# A minibinder against a Vibrio NERD domain-containing protein

A phenylalanine sits just past the end of a helix in this target, a NERD domain-containing protein from Vibrio. Together with a short strand and the neighbouring loops, it forms the site addressed by a 63-residue minibinder. All structures and effects described here came from computational prediction, and real binding may differ.

Target sequence: MNSLLMTTHTAPYMPLLQFCQQPTAEILQPFSIQEEGSDKVEHLQRWLTELPHLAGNVLLHFPCPSLERQIDAVVLYRGIVFVIEMKLGGSSYTSADVAATSQLAHALKAHHQASHDKFVVPILIATKANPQGAAIQVSSDLVCNTMCDSGEHLAALIEHFSNQFKYDEIMVEDWAELSFIDQP

Starting binder: MSRDELFVELEPDPENPDPNRPAAYYRVIRVDPAGRIRLLRREPIGPEGLSIEELREILRAAA

Predicted starting complex, target first:
């Protein structure tokens, strides 16, 4: 006897082209973002518009129920899931922030049904920190080490991964489903 | 502090070290809880990059 009540919701999402072209104010309501969150959206629009091909999707405030947190932004681009956390005004990539970003990516990989077979790349943005290069390392569960940037090279970083790894496109309507695996 | 972990690490072409170019090699490494790295193998990456199936198989075969 299955007493589990399943409610399937689809998280809001927006094509990258639309996201980068719309005024910031028009993005807030579809994602249920309060006006104080507009600075992150405006920065993200400016950074992502530098992608050479705006073919992909963005999801803002994507839920991570196992951690009782939300992910600032998820970008689906050329078959890769980018988990993006933004520290506006941050002057360093603290080990706590790096670990927290990695934790979100691993939780998504472990619990979000549509992410289970995807390559997940966590990115920590600290807008007043110097850009930081690091070797790309992929763990056995297909999660990358946290990439750190000021935002200025976010598009280049996303494009670098898409040139390095060749994957099938992610169908956003399927990926955005809020189906989470309940791990005993 | 738990167990060894496996990683695929990307490595640029040493003769063409432009950081904007795709990586030319991958390394399969094992990292123990103390952070000690052991290189298990090193292979060139083809011009088409790595597929998700290739990445999975690389990590599975090294386990």
């Amino acid at each position: 006897m299955n007493s589990l009540l399943m409610t399937t919701h689809t998280a809001p999402y927006m094509p990258l082209l639309q996201f980068c072209q719309q005024p910031t104010a028009e993005i807030l309501q579809p994602f249920s973002i309060q006006e104080e969150g507009s600075d992150k959206v405006e920065h993200l629009q400016r950074w992502l518009t530098e992608l050479p091909h705006l073919a992909g999707n963005v999801l803002l405030h994507f839920p991570c129920p196992s951690l009782e947190r939300q992910i600032d932004a998820v970008v689906l681009y050329r078959g890769i899931v980018f988990v993006i956390e933004m520290k506006l005004g941050g002057s360093s990539y603290t080990s706590a922030d790096v670990a927290a970003t990695s934790q979100l990516a691993h939780a998504l990989k472990a619990h979000h049904q549509a992410s289970h077979d995807k390559f997940v790349v966590p990115i920590l943005i600290a807008t007043k920190a110097n850009p930081q290069g690091a070797a790309i390392q992929v763990s056995s569960d297909l999660v990358c080490n946290t990439m750190c940037d000021s935002g200025e090279h976010l598009a280049a970083l996303i494009e670098h991964f898409s040139n390095q790894f060749k994957y099938d496109e992610i169908m956003v309507e399927d990926w955005a489903e809020l189906s989470f695996i309940d791990q005993p | 502090m738990s167990r060894d972990e496996l990683f695929v690490e990307l490595e640029p072409d040493p003769e063409n070290p432009d950081p904007n170019r795709p990586a030319a090699y991958y390394r399969v490494i094992r990292v123990d809880p103390a952070g000690r790295i052991r290189l298990l193998r090193r292979e060139p990456i083809g011009p088409e990059g790595l597929s998700i199936e290739e990445l999975r198989e690389i990590l599975r075969a090294a386990a």

That phenylalanine is the target's Phe165. Every residue numbered above 100 belongs to the target, and all lower numbers belong to the binder. Each trial was compared with the best design up to that point, called the working design.

## The binder's helix and loops

Trial 1 made Arg56His in the binder's helix. The arginine hydrogen-bonded to the backbone of the target's Asp117, though it also lay near the like charge of Lys109. Predicted affinity decreased. Histidine only grazed Leu142 and was probably too short to keep the hydrogen bond.

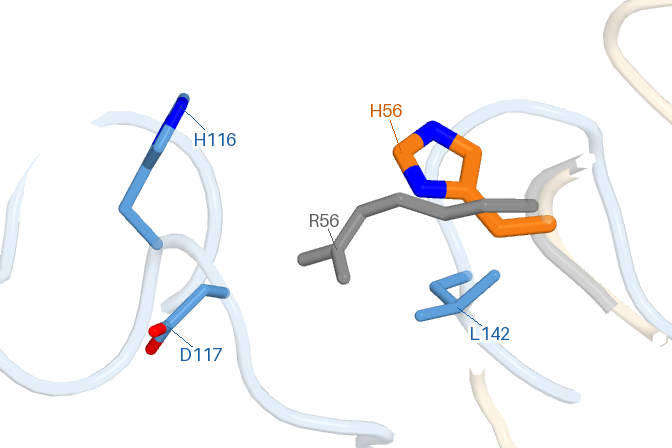
Arg56His near the target's His116, Asp117 and Leu142, with the old side chain in gray, the new one in orange and target residues in blue. Only one of the repeated predictions is pictured each time, with dashes for its possible hydrogen bonds; the text follows the consensus of the predictions, so the two can differ.

Trial 2, Pro19Ser, altered a loop residue that brushed the target's His160. Predicted affinity was essentially unchanged. Serine made the same faint contact, suggesting that little depended on the proline ring.

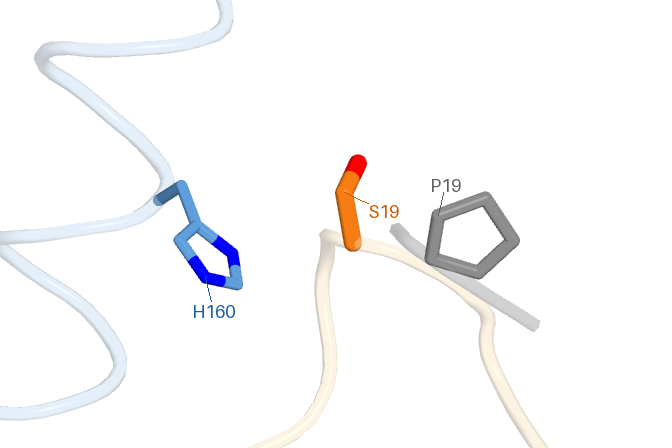
Pro19Ser beside the target's His160, with the old binder superimposed on the new pose.

In trial 3, Leu50Glu replaced a loop leucine that packed against Phe165 and formed backbone hydrogen bonds with Gln164 and Lys166. The mutation was expected to hurt severely, and the binder could no longer be placed with confidence. A charged carboxylate is costly to strip of water and probably made a poor neighbour for the aromatic ring.

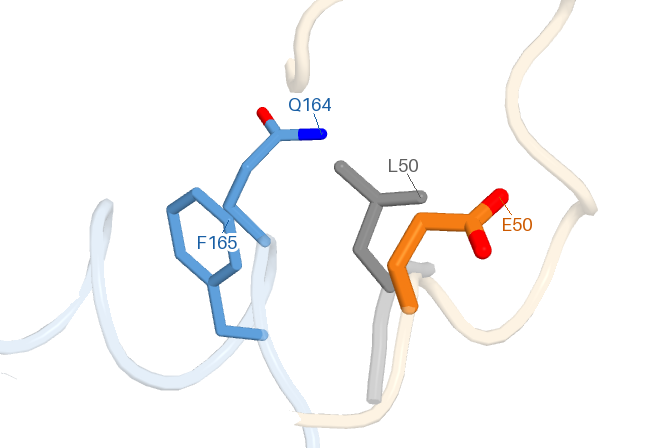
Leu50Glu with the target's Gln164 and Phe165.

## The paired strands

The binder's first strand ran alongside the target's Ile136 to Val138. Trial 4, Glu9Asp, shortened a side chain there that lay against Ala135 and Gln137 and hydrogen-bonded to the latter. Predicted affinity fell. Aspartate still touched Gln137 but lost both the hydrogen bond and Ala135, and a new backbone bond from Ile52 to Lys166 did not compensate. With the charge unchanged, reach was the likely problem.

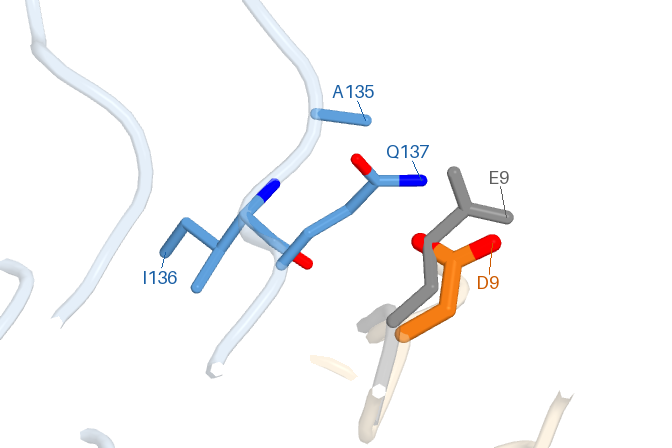
Glu9Asp opposite the target's Ala135, Ile136 and Gln137.

Trial 5 tested Phe7Tyr, adding a hydroxyl to a ring that rested on Val138 and Ser139. This was expected to make little difference. Tyrosine kept both contacts, so either ring seemed to fit. Elsewhere, Pro19 and Arg21 gained backbone hydrogen bonds to the target and Ile52 reached Phe119, without a net benefit.

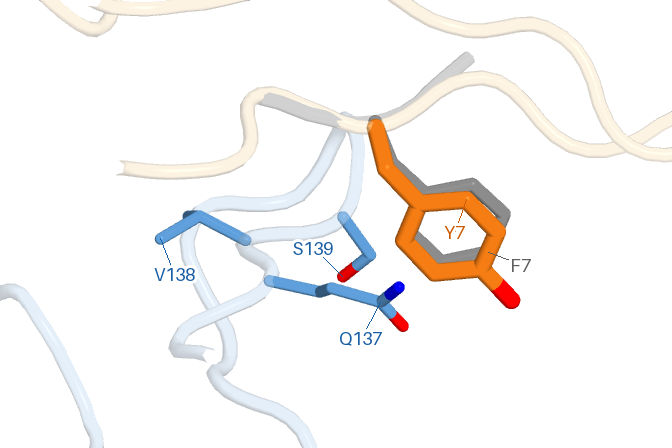
Phe7Tyr beside the target's Gln137, Val138 and Ser139.

Trial 6 combined Phe7Tyr + Val8His + Leu10Arg + Leu59Phe. Phe7 lay on Val138 and Ser139, Val8 paired its backbone with Val138, and Leu59 in the helix touched Ser139 and Ser140. Leu10 paired with the backbone of Ile136 and packed against Ile136, Gln164 and Phe165. Predicted affinity dropped sharply, and no reliable binding arrangement emerged. Arginine in the largely nonpolar surroundings of position 10 was a plausible cause, but this trial could not separate the four mutations.

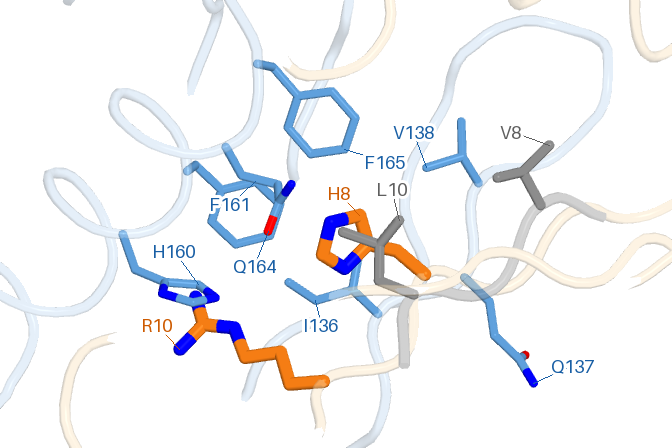
Val8His + Leu10Arg, overlaid on the earlier design's pose, near the target's Ile136, Val138, Gln164 and Phe165.

## The helix face over Leu142

In trial 7, Leu55Ile changed a helix residue that packed against the target's Leu142 and Phe165. The swap was expected to hurt. Isoleucine touched the same two residues, so the contacts offered no explanation. Its branch next to the backbone may have suited the helix or the local packing less well.

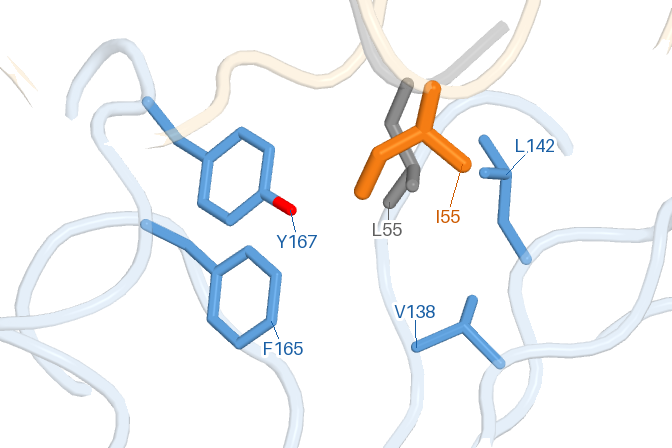
Leu55Ile among the target's Val138, Leu142, Phe165 and Tyr167.

Trial 8 made Leu59Phe alone, one helical turn further along, where leucine touched Ser139 and Ser140. Predicted affinity increased, and this variant became the working design. The ring kept both serines and also reached Val138 and Leu142, probably covering nonpolar surface that leucine had left open. A useful mutation had thus been hidden in the combination of trial 6.

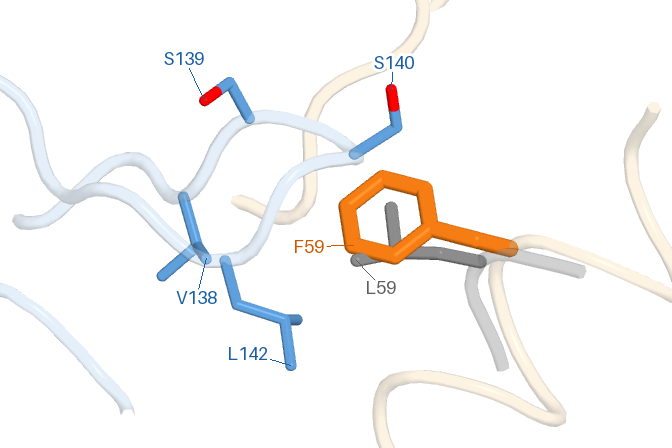
Leu59Phe with the target's Val138, Ser139, Ser140 and Leu142.

## The loops near the target's helix and strand

Trial 9, Asn20Phe, changed a loop residue with no consistent target contact. The mutation was expected to help and was carried forward. Phenylalanine settled against His153, Ala156, Leu157 and His160, and a backbone hydrogen bond formed with His160. The likely benefit was a new patch of buried surface, since alanine, leucine and histidine rings are all good partners for an aromatic side chain.

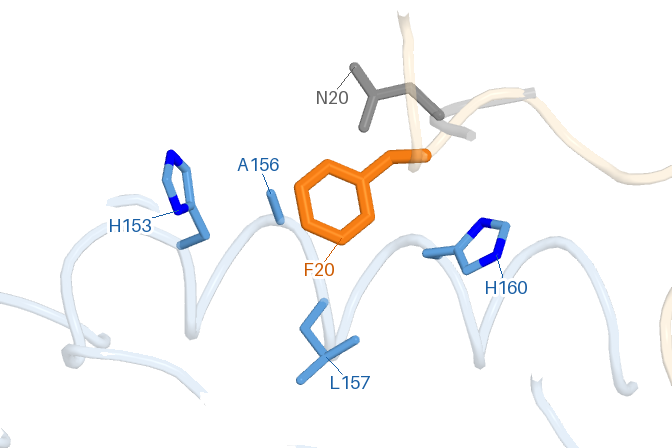
Asn20Phe with the target's His153, Ala156, Leu157 and His160.

Trial 10 introduced Pro12Lys + Glu15Asp + Arg21Ala + Ser51Thr, all in loops. Pro12 and Glu15 had no steady partners, while Arg21 skimmed His160 and Ser51 skimmed Lys166. Predicted affinity rose, and all four entered the working design. Lys12 lightly touched Gly133, Ala134 and Ala135, Asp15 stayed clear, Ala21 still skimmed His160, and Thr51 added a faint contact with Tyr167. Such marginal contacts did not explain the gain, and no single mutation could be credited.

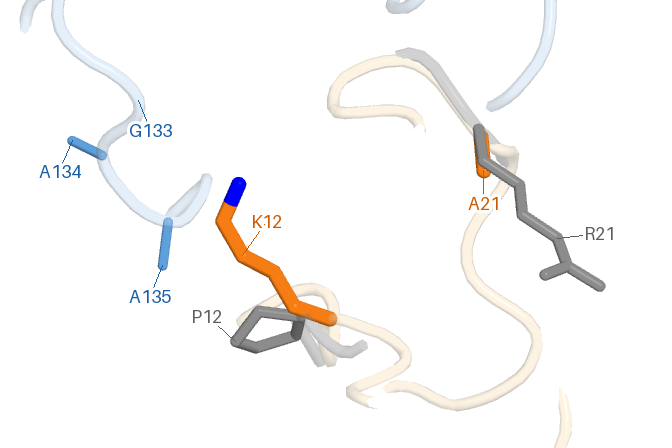
Pro12Lys + Arg21Ala, shown with the target's Gly133, Ala134 and Ala135.

## Around Phe165 and His160

Trial 11 returned to the leucine on Leu142 and Phe165 with Leu55Trp. Predicted affinity stayed about level, so leucine remained. Tryptophan added Phe119 and Val138 and hydrogen-bonded to Tyr167, as did the backbone of Leu50. However, Leu10 and Leu50 lost their interactions with Gln164, and Phe20 lost His153. The large ring seemed to trade contacts elsewhere for its own.

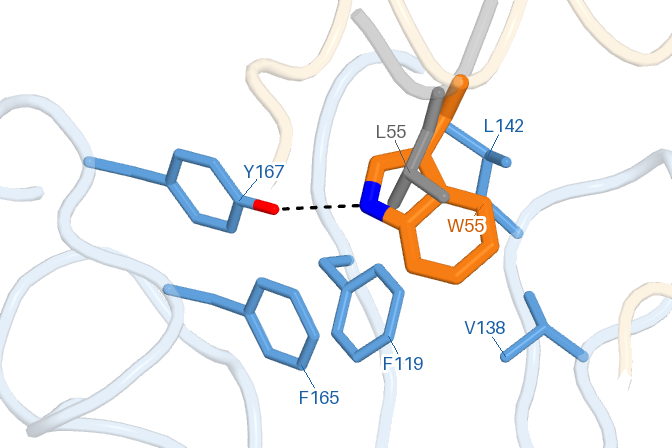
Leu55Trp among the target's Phe119, Val138, Leu142, Phe165 and Tyr167.

In trial 12, Leu10Ala trimmed the strand side chain that bridged Ile136, Gln164 and Phe165. A large decrease in predicted affinity followed. Alanine kept the backbone bond and the packing with Ile136 but no longer reached the other two, although Phe59 picked up a contact with Val138. Strand pairing alone apparently could not make up for the unfilled space.

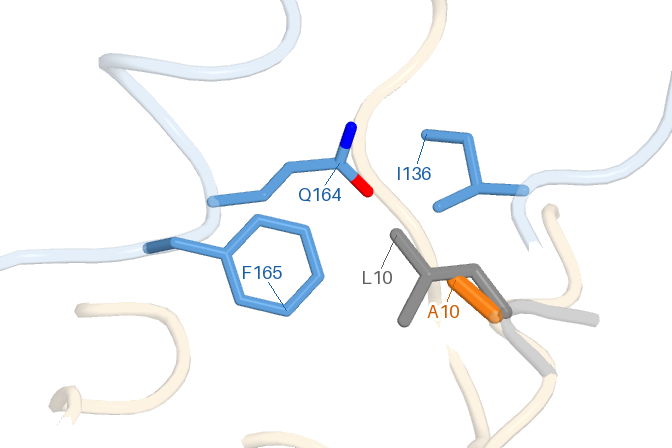
Leu10Ala with the target's Ile136, Gln164 and Phe165.

Trial 13 combined Val8Glu + Leu10Gln + Pro22Val + Arg56Ile. Val8 and Leu10 paired with the target's strand, with Leu10 also reaching Gln164 and Phe165. Pro22 grazed His160 and Gln164, and Arg56 by now rested on Leu142. The set was expected to hurt badly and left the binder's position uncertain. As in trial 6, a polar residue at position 10 was a suspect, but position 8 changed both times too, and the other mutations may have contributed.

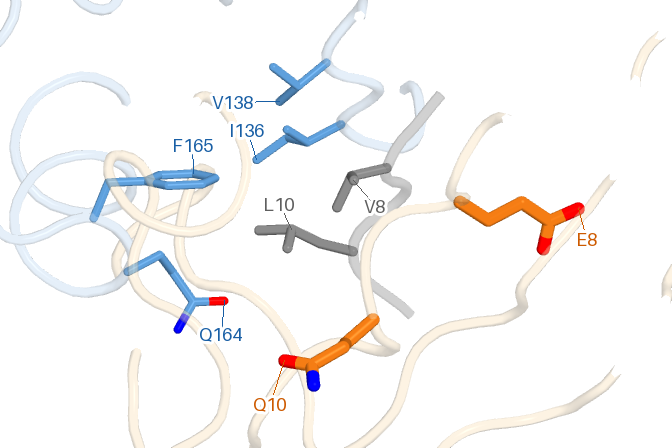
Leu10Gln + Val8Glu, superimposed on the earlier design's pose, near the target's Ile136, Val138, Gln164 and Phe165.

Trial 14, Ala21His, enlarged a loop residue that only just met His160. Predicted affinity hardly moved, and alanine stayed. Histidine made the same slight contact, which suggested that this side chain lay mostly outside the interface.

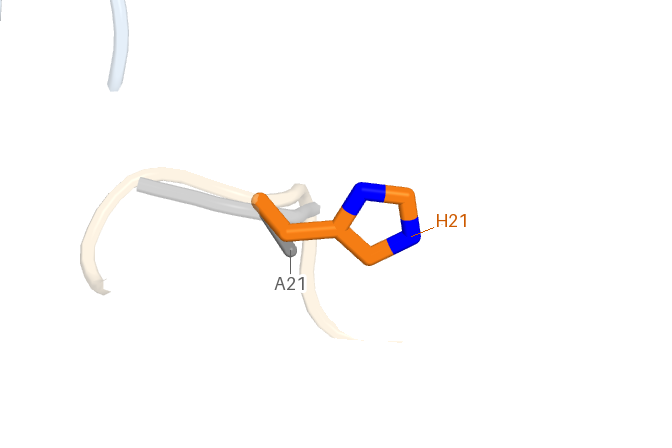
Ala21His, with no target residue near enough to be drawn.

Trial 15 made Leu10Trp, again at the position bridging Ile136, Gln164 and Phe165. Predicted affinity decreased steeply. Tryptophan kept Ile136 and Phe165 and added Val138, and Phe7 gained Gln137. However, position 10 lost Gln164, and Leu50 came away from Phe165. Together with the alanine result, this pointed to a space that leucine filled and tryptophan overcrowded.

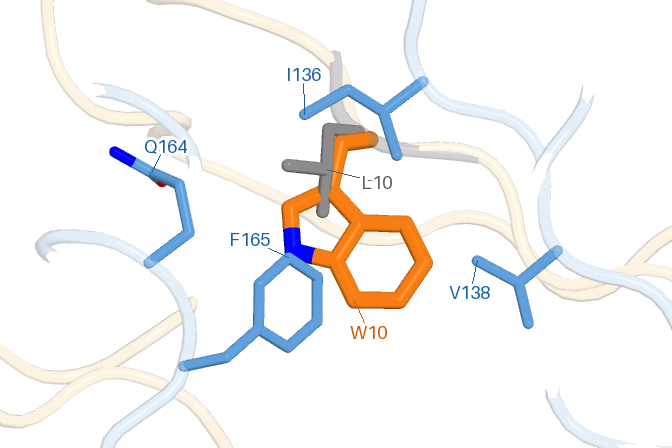
Leu10Trp among the target's Ile136, Val138, Gln164 and Phe165.

## The rim of the hydrophobic patch

Trial 16, Phe59Trp, enlarged the ring that then lay on Ser139, Ser140 and Leu142. It was expected to hurt. Tryptophan retained the serines but lost Leu142, which leucine had also missed. Phenylalanine's advantage over both probably came from a shape that could reach this nonpolar partner.

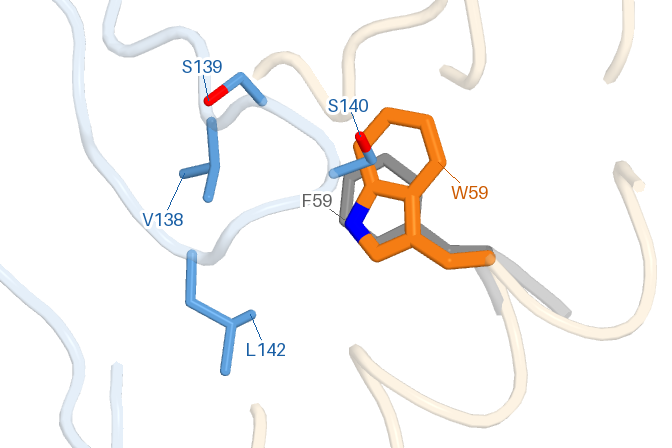
Phe59Trp with the target's Val138, Ser139, Ser140 and Leu142.

In trial 17, Leu50Asn replaced the leucine that packed on Phe165 and was backbone-bonded to Gln164 and Lys166. Predicted affinity went down. Both backbone bonds survived, but the side chain left Phe165. The binder's Tyr26 gained a contact with that ring, while Phe59 lost Leu142. Position 50 therefore seemed to need a nonpolar side chain, with a neutral amide less disruptive than the earlier glutamate.

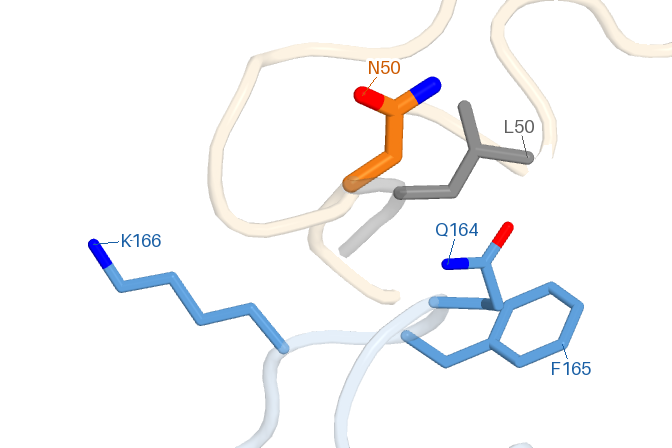
Leu50Asn beside the target's Gln164, Phe165 and Lys166.

## The whole interface

The best design was the one reached in trial 10, carrying Pro12Lys + Glu15Asp + Asn20Phe + Arg21Ala + Ser51Thr + Leu59Phe. Its predicted affinity was far higher than that of the start, and its interface was modelled with confidence.

Final binder: MSRDELFVELEKDPDNPDPFAPAAYYRVIRVDPAGRIRLLRREPIGPEGLTIEELREIFRAAA

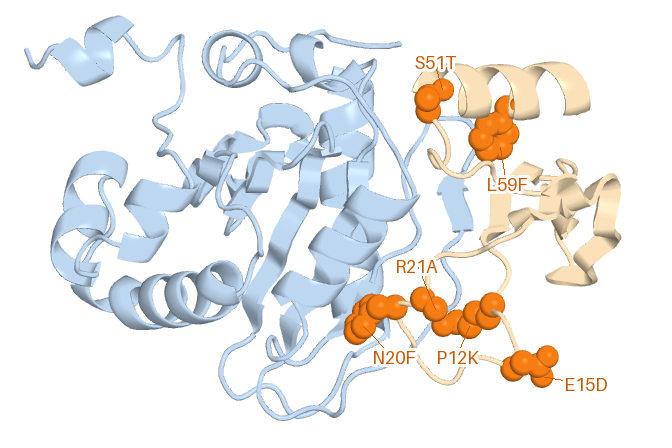
The final complex, with the target in pale blue, the binder in pale orange and side chains that differ from the start as orange spheres.

The predictions favored a binder that surrounded the target's Phe165 with leucines at positions 10, 50 and 55. Backbone hydrogen bonds framed this cluster, running from positions 8 and 10 to Val138 and Ile136, and from position 50 to Gln164 and Lys166. Beside it, the predictions favored Phe59 reaching Leu142, Phe20 lying along the helix around Leu157 and His160, and Glu9 extending to Gln137. Arginine was preferred to histidine at position 56, while positions 7, 19 and 21 tolerated the substitutions tried.

The changes to avoid, on these predictions, were a much smaller or larger residue at position 10, polar or charged side chains at 50, isoleucine at 55, tryptophan at 59 and a shorter acid at 9. Polar residues at 8 and 10 were also suspect, though tested only in combinations. Extra bulk was favored where it covered open target surface without displacing neighbouring contacts.